A proline sits partway along a strand near the N-terminus of this horse galectin, where its ring offers a small nonpolar surface to the 65-residue minibinder studied here. All structures and effects on binding are computed estimates, untested by experiment.

Target sequence: MCGARVYVTPTLNFLVSFQQNPPFPHMPMPFFTNIPGGLYASKSILVSGTILPVAQRFHINLHSGNDIAFHLDVRFDQNAVVRNTQINGTWGCEERNLSGKMPFTQGRSFLVRITCEAHCLRVEVNGGHLCEYEHRLQNLPNINKLEVAGDVQLSDVQI

Starting binder sequence: DVKVTKESREKAQREVDRKAKANLKFFREQKRKGIIASVTMNVYYKDENGKVLETDSVEVDLDAQ

Predicted structure:
Amino acid sequence: MCGARVYVTPTLNFLVSFQQNPPFPHMPMPFFTNIPGGLYASKSILVSGTILPVAQRFHINLHSGNDIAFHLDVRFDQNAVVRNTQINGTWGCEERNLSGKMPFTQGRSFLVRITCEAHCLRVEVNGGHLCEYEHRLQNLPNINKLEVAGDVQLSDVQI
Amino acid sequence: DVKVTKESREKAQREVDRKAKANLKFFREQKRKGIIASVTMNVYYKDENGKVLETDSVEVDLDAQ
């Protein structure tokens, strides 16, 4: 039997009023905020906004002091979502595998949910699974600052 | 020869239902907050090489309980 492979992906259809008048229409970029108490198992972080029409890149970073515990870099110029960790200014090995197709679209709204689990960060985009990222920096409470930068307009950040 | 079979369509329905159920509380919360209007499940039927043979879409019922 030669049946087709099946892929199912949710799409969040954003309200026109939210896209036109987001609750926080012009958060400064880069955007930084503290994560009080840092990460712990079951902690979720939500980031929503709109990708600029001609966006080249944007990223979400979770900082541990001067290190970047989790770098989530969306690269439209490479059609890739790159994950990595930077320790003492040195990048580790990139992770690029995705569960499905590229979920970010230039000019469209997005919602990213990063959920901390005991062994990994689970990342969802627009309600669909993107990836899991095994913790490379293990002191989760020290991962306590969020950064969003690049070619987006932020609408909301929920810590 | 790869085709969209009855079994492929039944698998798609099960996966749509599974993903809708798993995320229903989250989707409802985003709608309640005024962020989204609706959620569409997009179905892609692909051959062994990743070529899309057929697409379908199903709206998630966010108002059902």
């Amino acid at each position: 039997m030669c049946g087709a492979r099946v892929y199912v992906t949710p799409t969040l259809n954003f309200l026109v009023s939210f896209q036109q008048n987001p609750p926080f229409p012009h958060m400064p970029m880069p955007f930084f905020t503290n994560i009080p108490g840092g990460l712990y198992a079951s902690k979720s972080i939500l980031v929503s906004g709109t990708i600029l029409p001609v966006a080249q890149r944007f990223h979400i970073n979770l900082h541990s002091g001067n290190d970047i515990a989790f770098h989530l870099d969306v690269r439209f110029d490479q059609n890739a979502v790159v994950r990595n960790t930077q320790i003492n200014g040195t990048w580790g090995c990139e992770e690029r595998n995705l569960s499905g197709k590229m979920p970010f679209t230039q000019g469209r709204s997005f919602l990213v949910r990063i959920t901390c689990e005991a062994h990994c960060l689970r990342v969802e985009v627009n309600g669909g699974h993107l990836c899991e990222y095994e913790h490379r920096l293990q002191n989760l409470p020290n991962i306590n600052k969020l950064e969003v930068a690049g070619d987006v307009q932020l609408s909301d950040v929920q810590i | 020869d790869v085709k969209v079979t009855k079994e492929s369509r039944e698998k798609a329905q099960r996966e749509v239902d599974r993903k809708a159920k798993a995320n229903l509380k989250f989707f409802r919360e985003q709608k309640r907050k005024g962020i989204i209007a609706s959620v569409t499940m997009n179905v892609y039927y692909k051959d062994e090489n990743g070529k899309v043979l057929e697409t379908d879409s199903v709206e998630v019922d966010l108002d059902a309980q």

The proline is target P10. The binder's first strand, from A37 to K46, pairs through its backbone with target N13, T11, T9, Y7 and R5. Its first helix lies over target V6, V8 and P10, and the loop between helix and strand reaches target L12, F14 and F18. Every substitution below is in the binder.

Trial 1 makes A12->S and V43->L. Together they are predicted to hurt binding severely. Helix residue A12 and strand residue V43 both graze target V6 and V8, and the variant has no reliable pose. A hydroxyl or a longer side chain may fit poorly beside these valines.

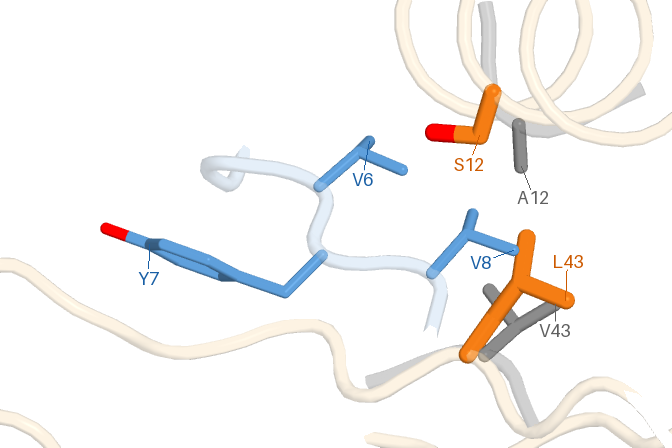
V43->L and A12->S are overlaid on the earlier pose near target V6, Y7 and V8, with old side chains gray, new ones orange and target residues blue. Dashes in these pictures mark polar contacts in a single prediction; the description keeps to bonds found in a majority of the models.

In trial 2, K11->P with K46->L produces a predicted loss in binding. Helix residue K11 rests on target V6, while strand residue K46 pairs with target R5 and lies against Y7. The variant cannot be placed with confidence. Proline lacks a backbone NH and could disrupt the helix.

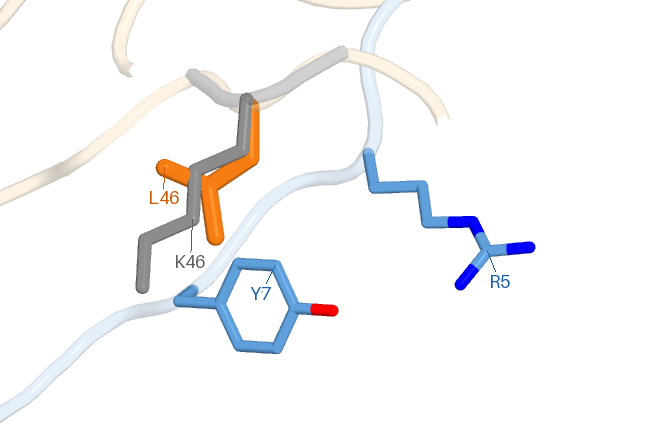
K46->L is overlaid on the earlier pose beside target R5 and Y7.

For trial 3's variant, I35->T with L53->I, modeled binding deteriorates. Loop residue I35 packs against target F14 and F18, whereas L53, on the second strand, only brushes target A4. The new pose is uncertain, but a smaller, polar threonine plausibly suits the aromatic patch less well.

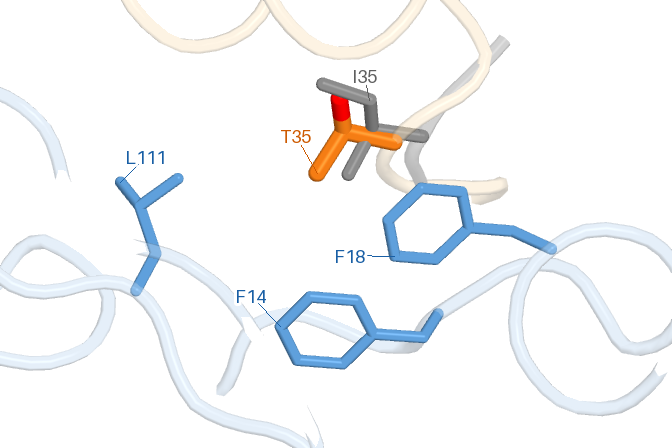
I35->T is overlaid on the earlier pose near target F14, F18 and L111.

Trial 4 pairs S8->R with A12->S. Predicted binding falls sharply. In the helix, S8 hydrogen-bonds to the backbone of target A4, and no dependable pose shows what arginine does instead. A12->S also appears in trial 1, which casts suspicion on it without isolating it.

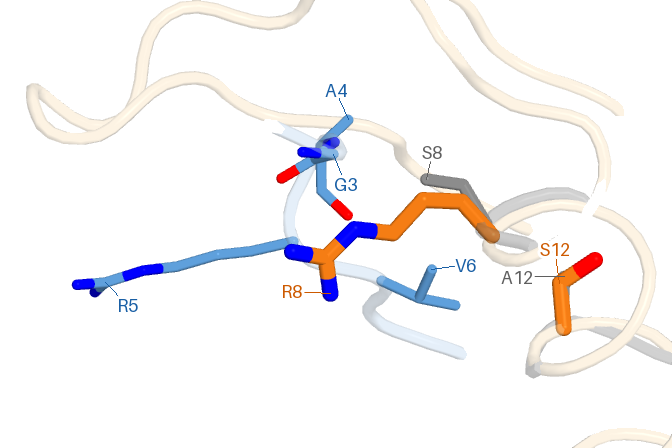
S8->R and A12->S are overlaid on the earlier pose beside target G3, A4, R5 and V6.

In trial 5, F27->Y and M41->F produce a predicted gain in binding. On the strand, F41 covers target V8 and P10 as methionine did, perhaps more snugly with its flat ring. Helix position 27 moves from target P10 to L12, and binder Q30 gains contact with target L111. Both substitutions are carried forward in the best design so far.

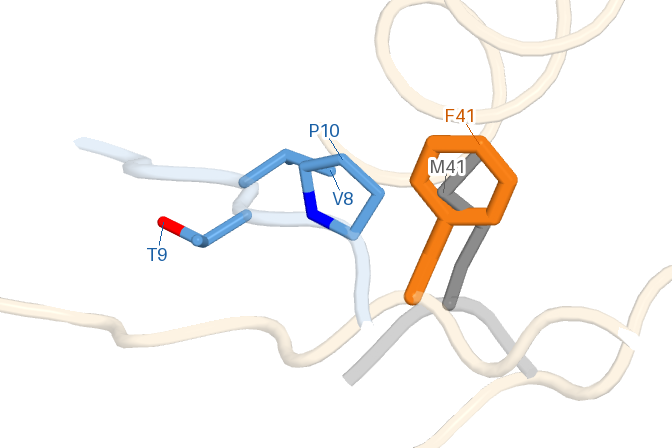
M41->F is shown against target V8, T9 and P10.

With F26->Y and F41->M in trial 6, modeled binding deteriorates. Helix residue F26 lies against target L46, L111 and R113, but tyrosine contacts S48 and D156 instead, hydrogen-bonding to S48. M41 still reaches target V8 and P10, while the contacts just gained by binder Y27 and Q30 disappear. The new hydrogen bond may be poor compensation for lost nonpolar packing.

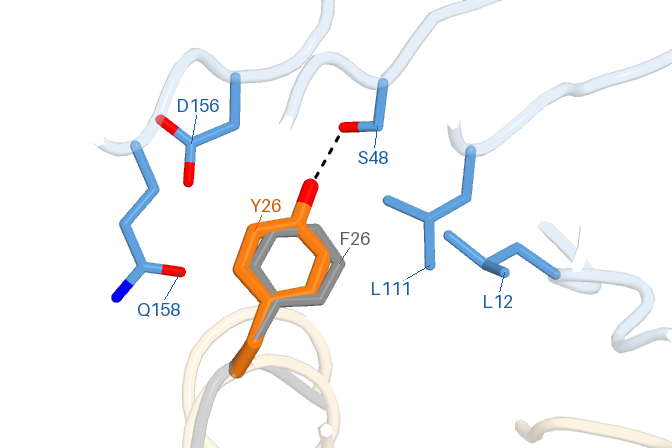
F26->Y is shown near target L12, S48, L111, D156 and Q158, with the old binder overlaid on the new pose.

Trial 7 introduces K3->E and F41->Y. The pair is predicted to hurt binding badly. Loop position 3 keeps its backbone bonds to target C2 and A4 but stops touching M1. Y41 retains target V8 and P10 and adds T9. Elsewhere, binder K19 trades packing on target V8 for a bond to its backbone, Y27 leaves target L12, and I36 leaves target N13. The added hydroxyl may unsettle neighboring side chains.

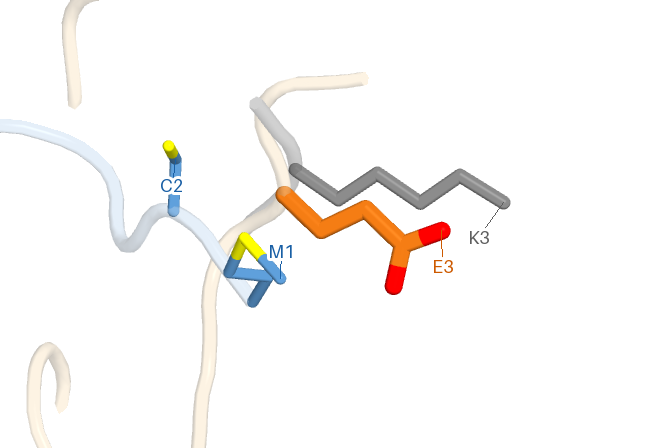
K3->E is shown beside target M1 and C2.

In trial 8, K3->R with K19->P produces a large predicted loss. K3 touches the target's N-terminus, K19 rests on target V8, and the variant's placement is unresolved. Arginine preserves the charge, so a proline in mid-helix seems the likelier problem.

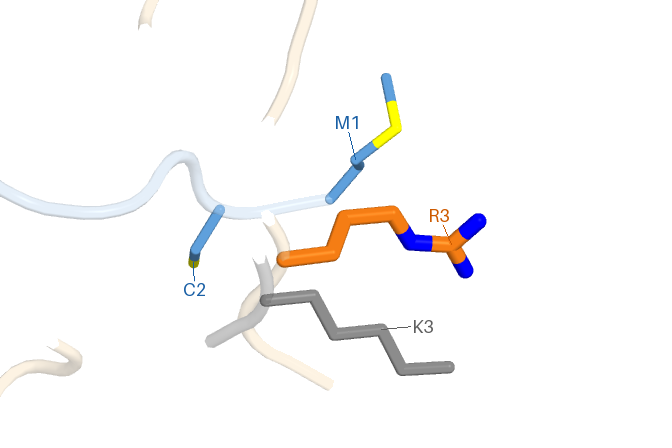
K3->R is shown near target M1 and C2.

For trial 9's variant, S8->D with K19->H, modeled binding deteriorates greatly. No trustworthy pose shows what becomes of the contacts with target A4 and V8. Aspartate cannot donate a hydrogen bond as serine can, and histidine lacks lysine's long aliphatic stem, so either could matter.

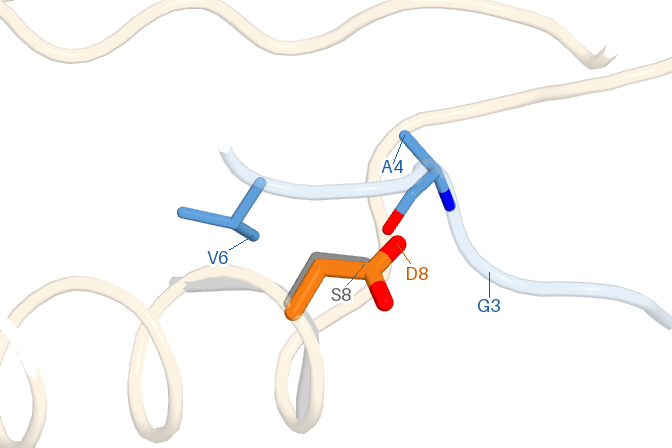
S8->D is overlaid on the earlier pose near target G3, A4 and V6.

Trial 10 makes V39->I and E48->N. They are predicted to hurt binding. Strand position 39 goes from skimming the target to packing against its L12, and loop position 48 goes from a glancing contact with target R5 to a hydrogen bond. These added contacts do not explain the loss, though removing a negative charge near arginine could contribute.

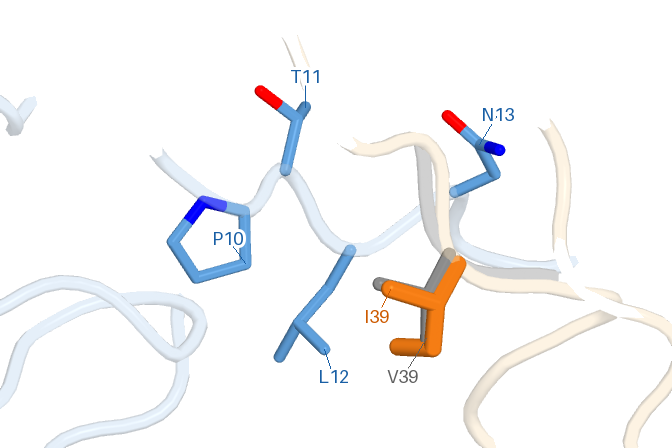
V39->I is shown beside target P10, T11, L12 and N13.

In trial 11, A37->E with Y45->F produces a predicted gain. At the start of the strand, E37 keeps alanine's backbone pairing with target N13 and contact with L15, and its longer side chain now lies against N13 too. Farther along, F45 covers target V6 as tyrosine did, and binder V39 settles onto target L12. Closer packing may explain the gain, and both substitutions are kept.

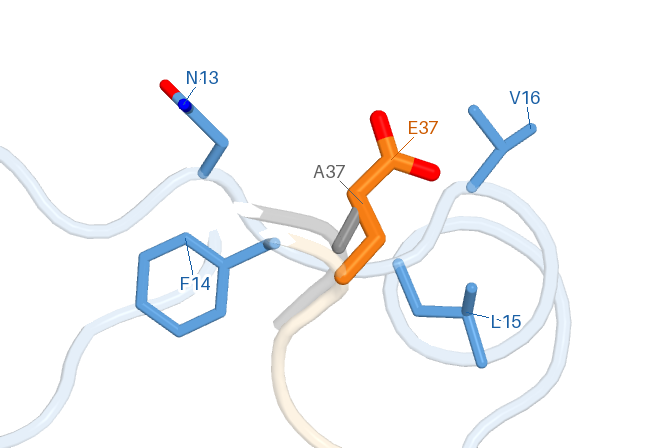
A37->E is shown with target N13, F14, L15 and V16.

With I36->A and F41->Y in trial 12, modeled binding deteriorates markedly. Loop residue I36 spans target L12, N13 and F14, a surface that alanine is probably too small to cover. The variant's pose is unreliable, and this repeat of tyrosine over target V8 and P10 is again not isolated.

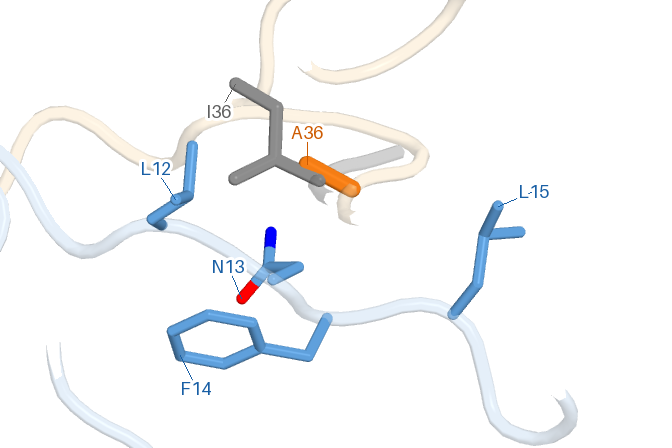
I36->A is shown near target L12, N13, F14 and L15.

Trial 13 combines F41->L and Y44->H. They are predicted to weaken binding greatly. L41 keeps target P10 but loses V8, while H44 preserves the strand's backbone pairing with target Y7. New contacts from binder A12, K19 and F45, to target V6, V8 and A4 respectively, do not offset the loss. Leucine may be too short to bridge valine and proline.

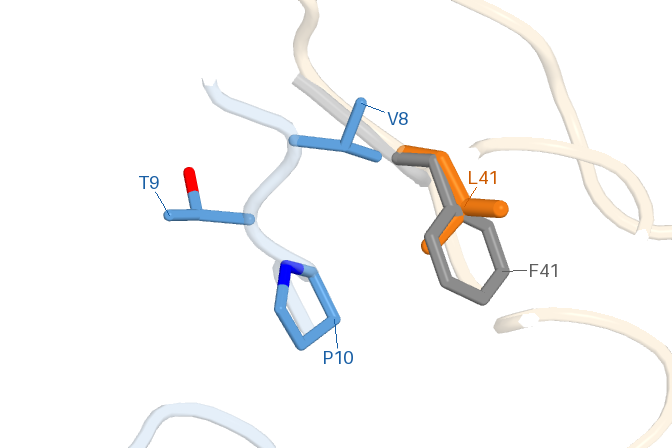
F41->L is shown against target V8, T9 and P10.

In trial 14, I35->L with Y44->F produces a large predicted loss. I35 sits against target F14 and F18, Y44 pairs with target Y7, and the variant yields no credible pose. Isoleucine's branching or tyrosine's hydroxyl may matter, but the contacts cannot say which.

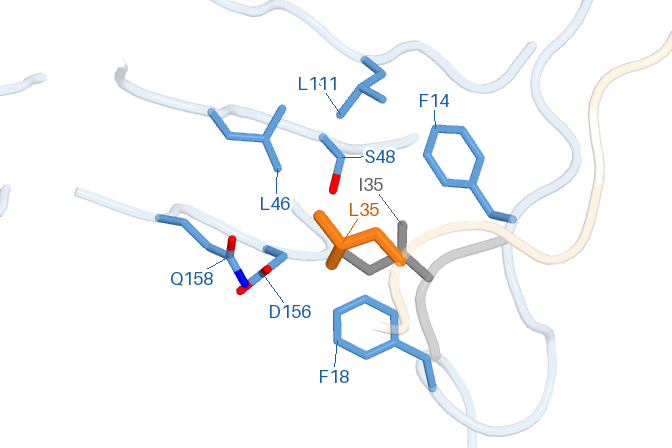
I35->L is shown among target F14, F18, L46, S48, L111, D156 and Q158.

For trial 15's variant, S8->K with N23->E, modeled binding improves. K8 keeps the hydrogen bond to the target A4 backbone and adds packing against A4 and V6. Farther along the helix, E23 turns a hydrogen bond with target R113 into a salt bridge. Binder V2 gains target G3, while binder K3 and K33 lose hydrogen bonds to target A4 and Q158, and K11 leaves target V6. Charge pairing and lysine's stem plausibly outweigh these losses, and both substitutions are carried forward.

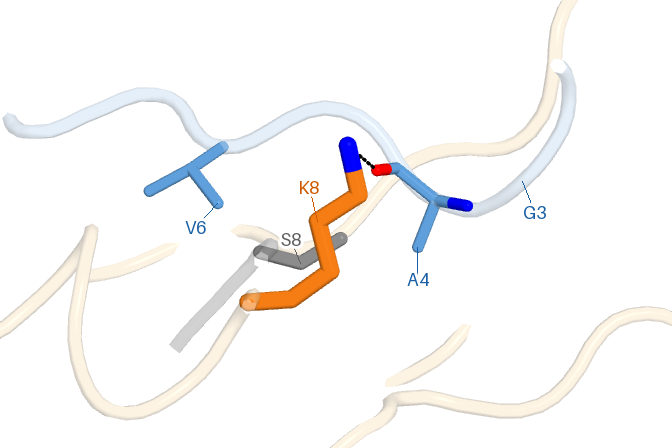
S8->K is shown beside target G3, A4 and V6.

Trial 16 makes K19->N and I35->V. They are predicted to hurt binding severely. Both shorten side chains that touch nonpolar surfaces, K19 at target V8 and I35 at target F14 and F18. Reduced coverage is a reasonable guess, although the new pose is too uncertain to confirm it.

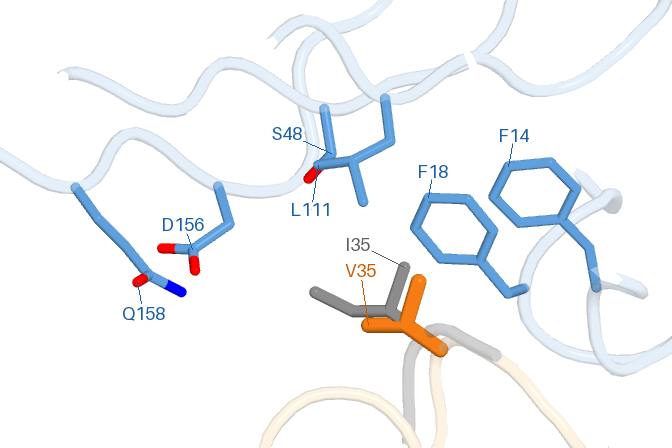
I35->V is shown near target F14, F18, S48, L111, D156 and Q158.

In trial 17, F26->Y with Y27->F produces a large predicted loss. In the helix, F26 lies against target L46 and R113, and Y27 against target L12. Moving the hydroxyl between the rings leaves no convincing pose. Tyrosine at 26 accompanies a loss in trial 6 too, suggesting that plain phenylalanine fits better there.

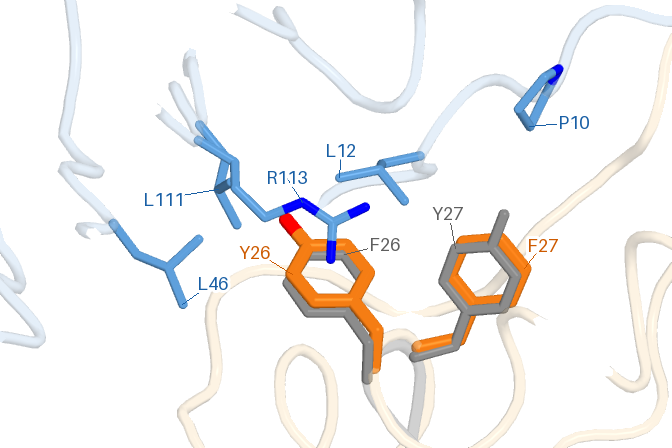
F26->Y and Y27->F are overlaid on the earlier pose near target P10, L12, L46, L111 and R113.

The best design overall comes from trial 15 and carries S8->K, N23->E, F27->Y, A37->E, M41->F and Y45->F. It has a confidently modeled interface and is predicted to bind far better than the starting design.

Final binder sequence: DVKVTKEKREKAQREVDRKAKAELKFYREQKRKGIIESVTFNVYFKDENGKVLETDSVEVDLDAQ

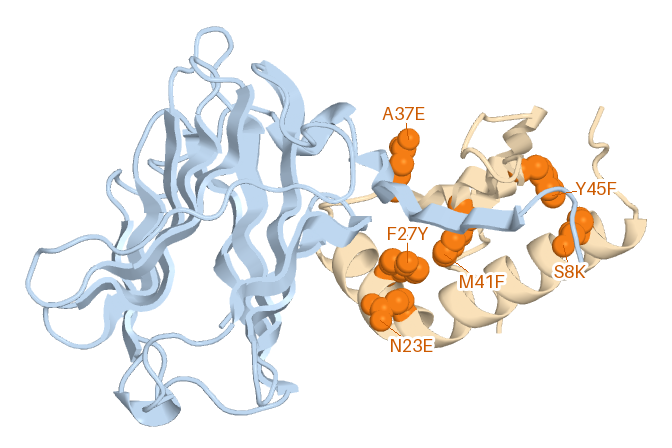
The final complex shows the target in pale blue and the binder in pale orange, with side chains changed from the start as orange spheres.

For this target, the predictions favor a strand paired along target R5 to N13, with binder S38, T40 and N42 adding hydrogen bonds and E37 lying against target N13 and L15. They favor nonpolar cover beside it: binder F41 over target V8 and P10, F45 over V6, Y27 over L12, F26 against L46, and I35 and I36 on the patch around F14. Long lysines at binder positions 8 and 19 suit target A4, V6 and V8. Opposite charges meet at the edge, where binder E23 pairs with target R113 and binder K33 with target D156.

The predictions disfavor helix prolines, serine at binder position 12, tyrosine at 26 or 41, shorter side chains at 19 or 36, and the replacements tried for I35 and Y44. Extra contacts alone do not ensure a predicted gain. Because every substitution comes with a partner, these preferences for individual positions remain inferences.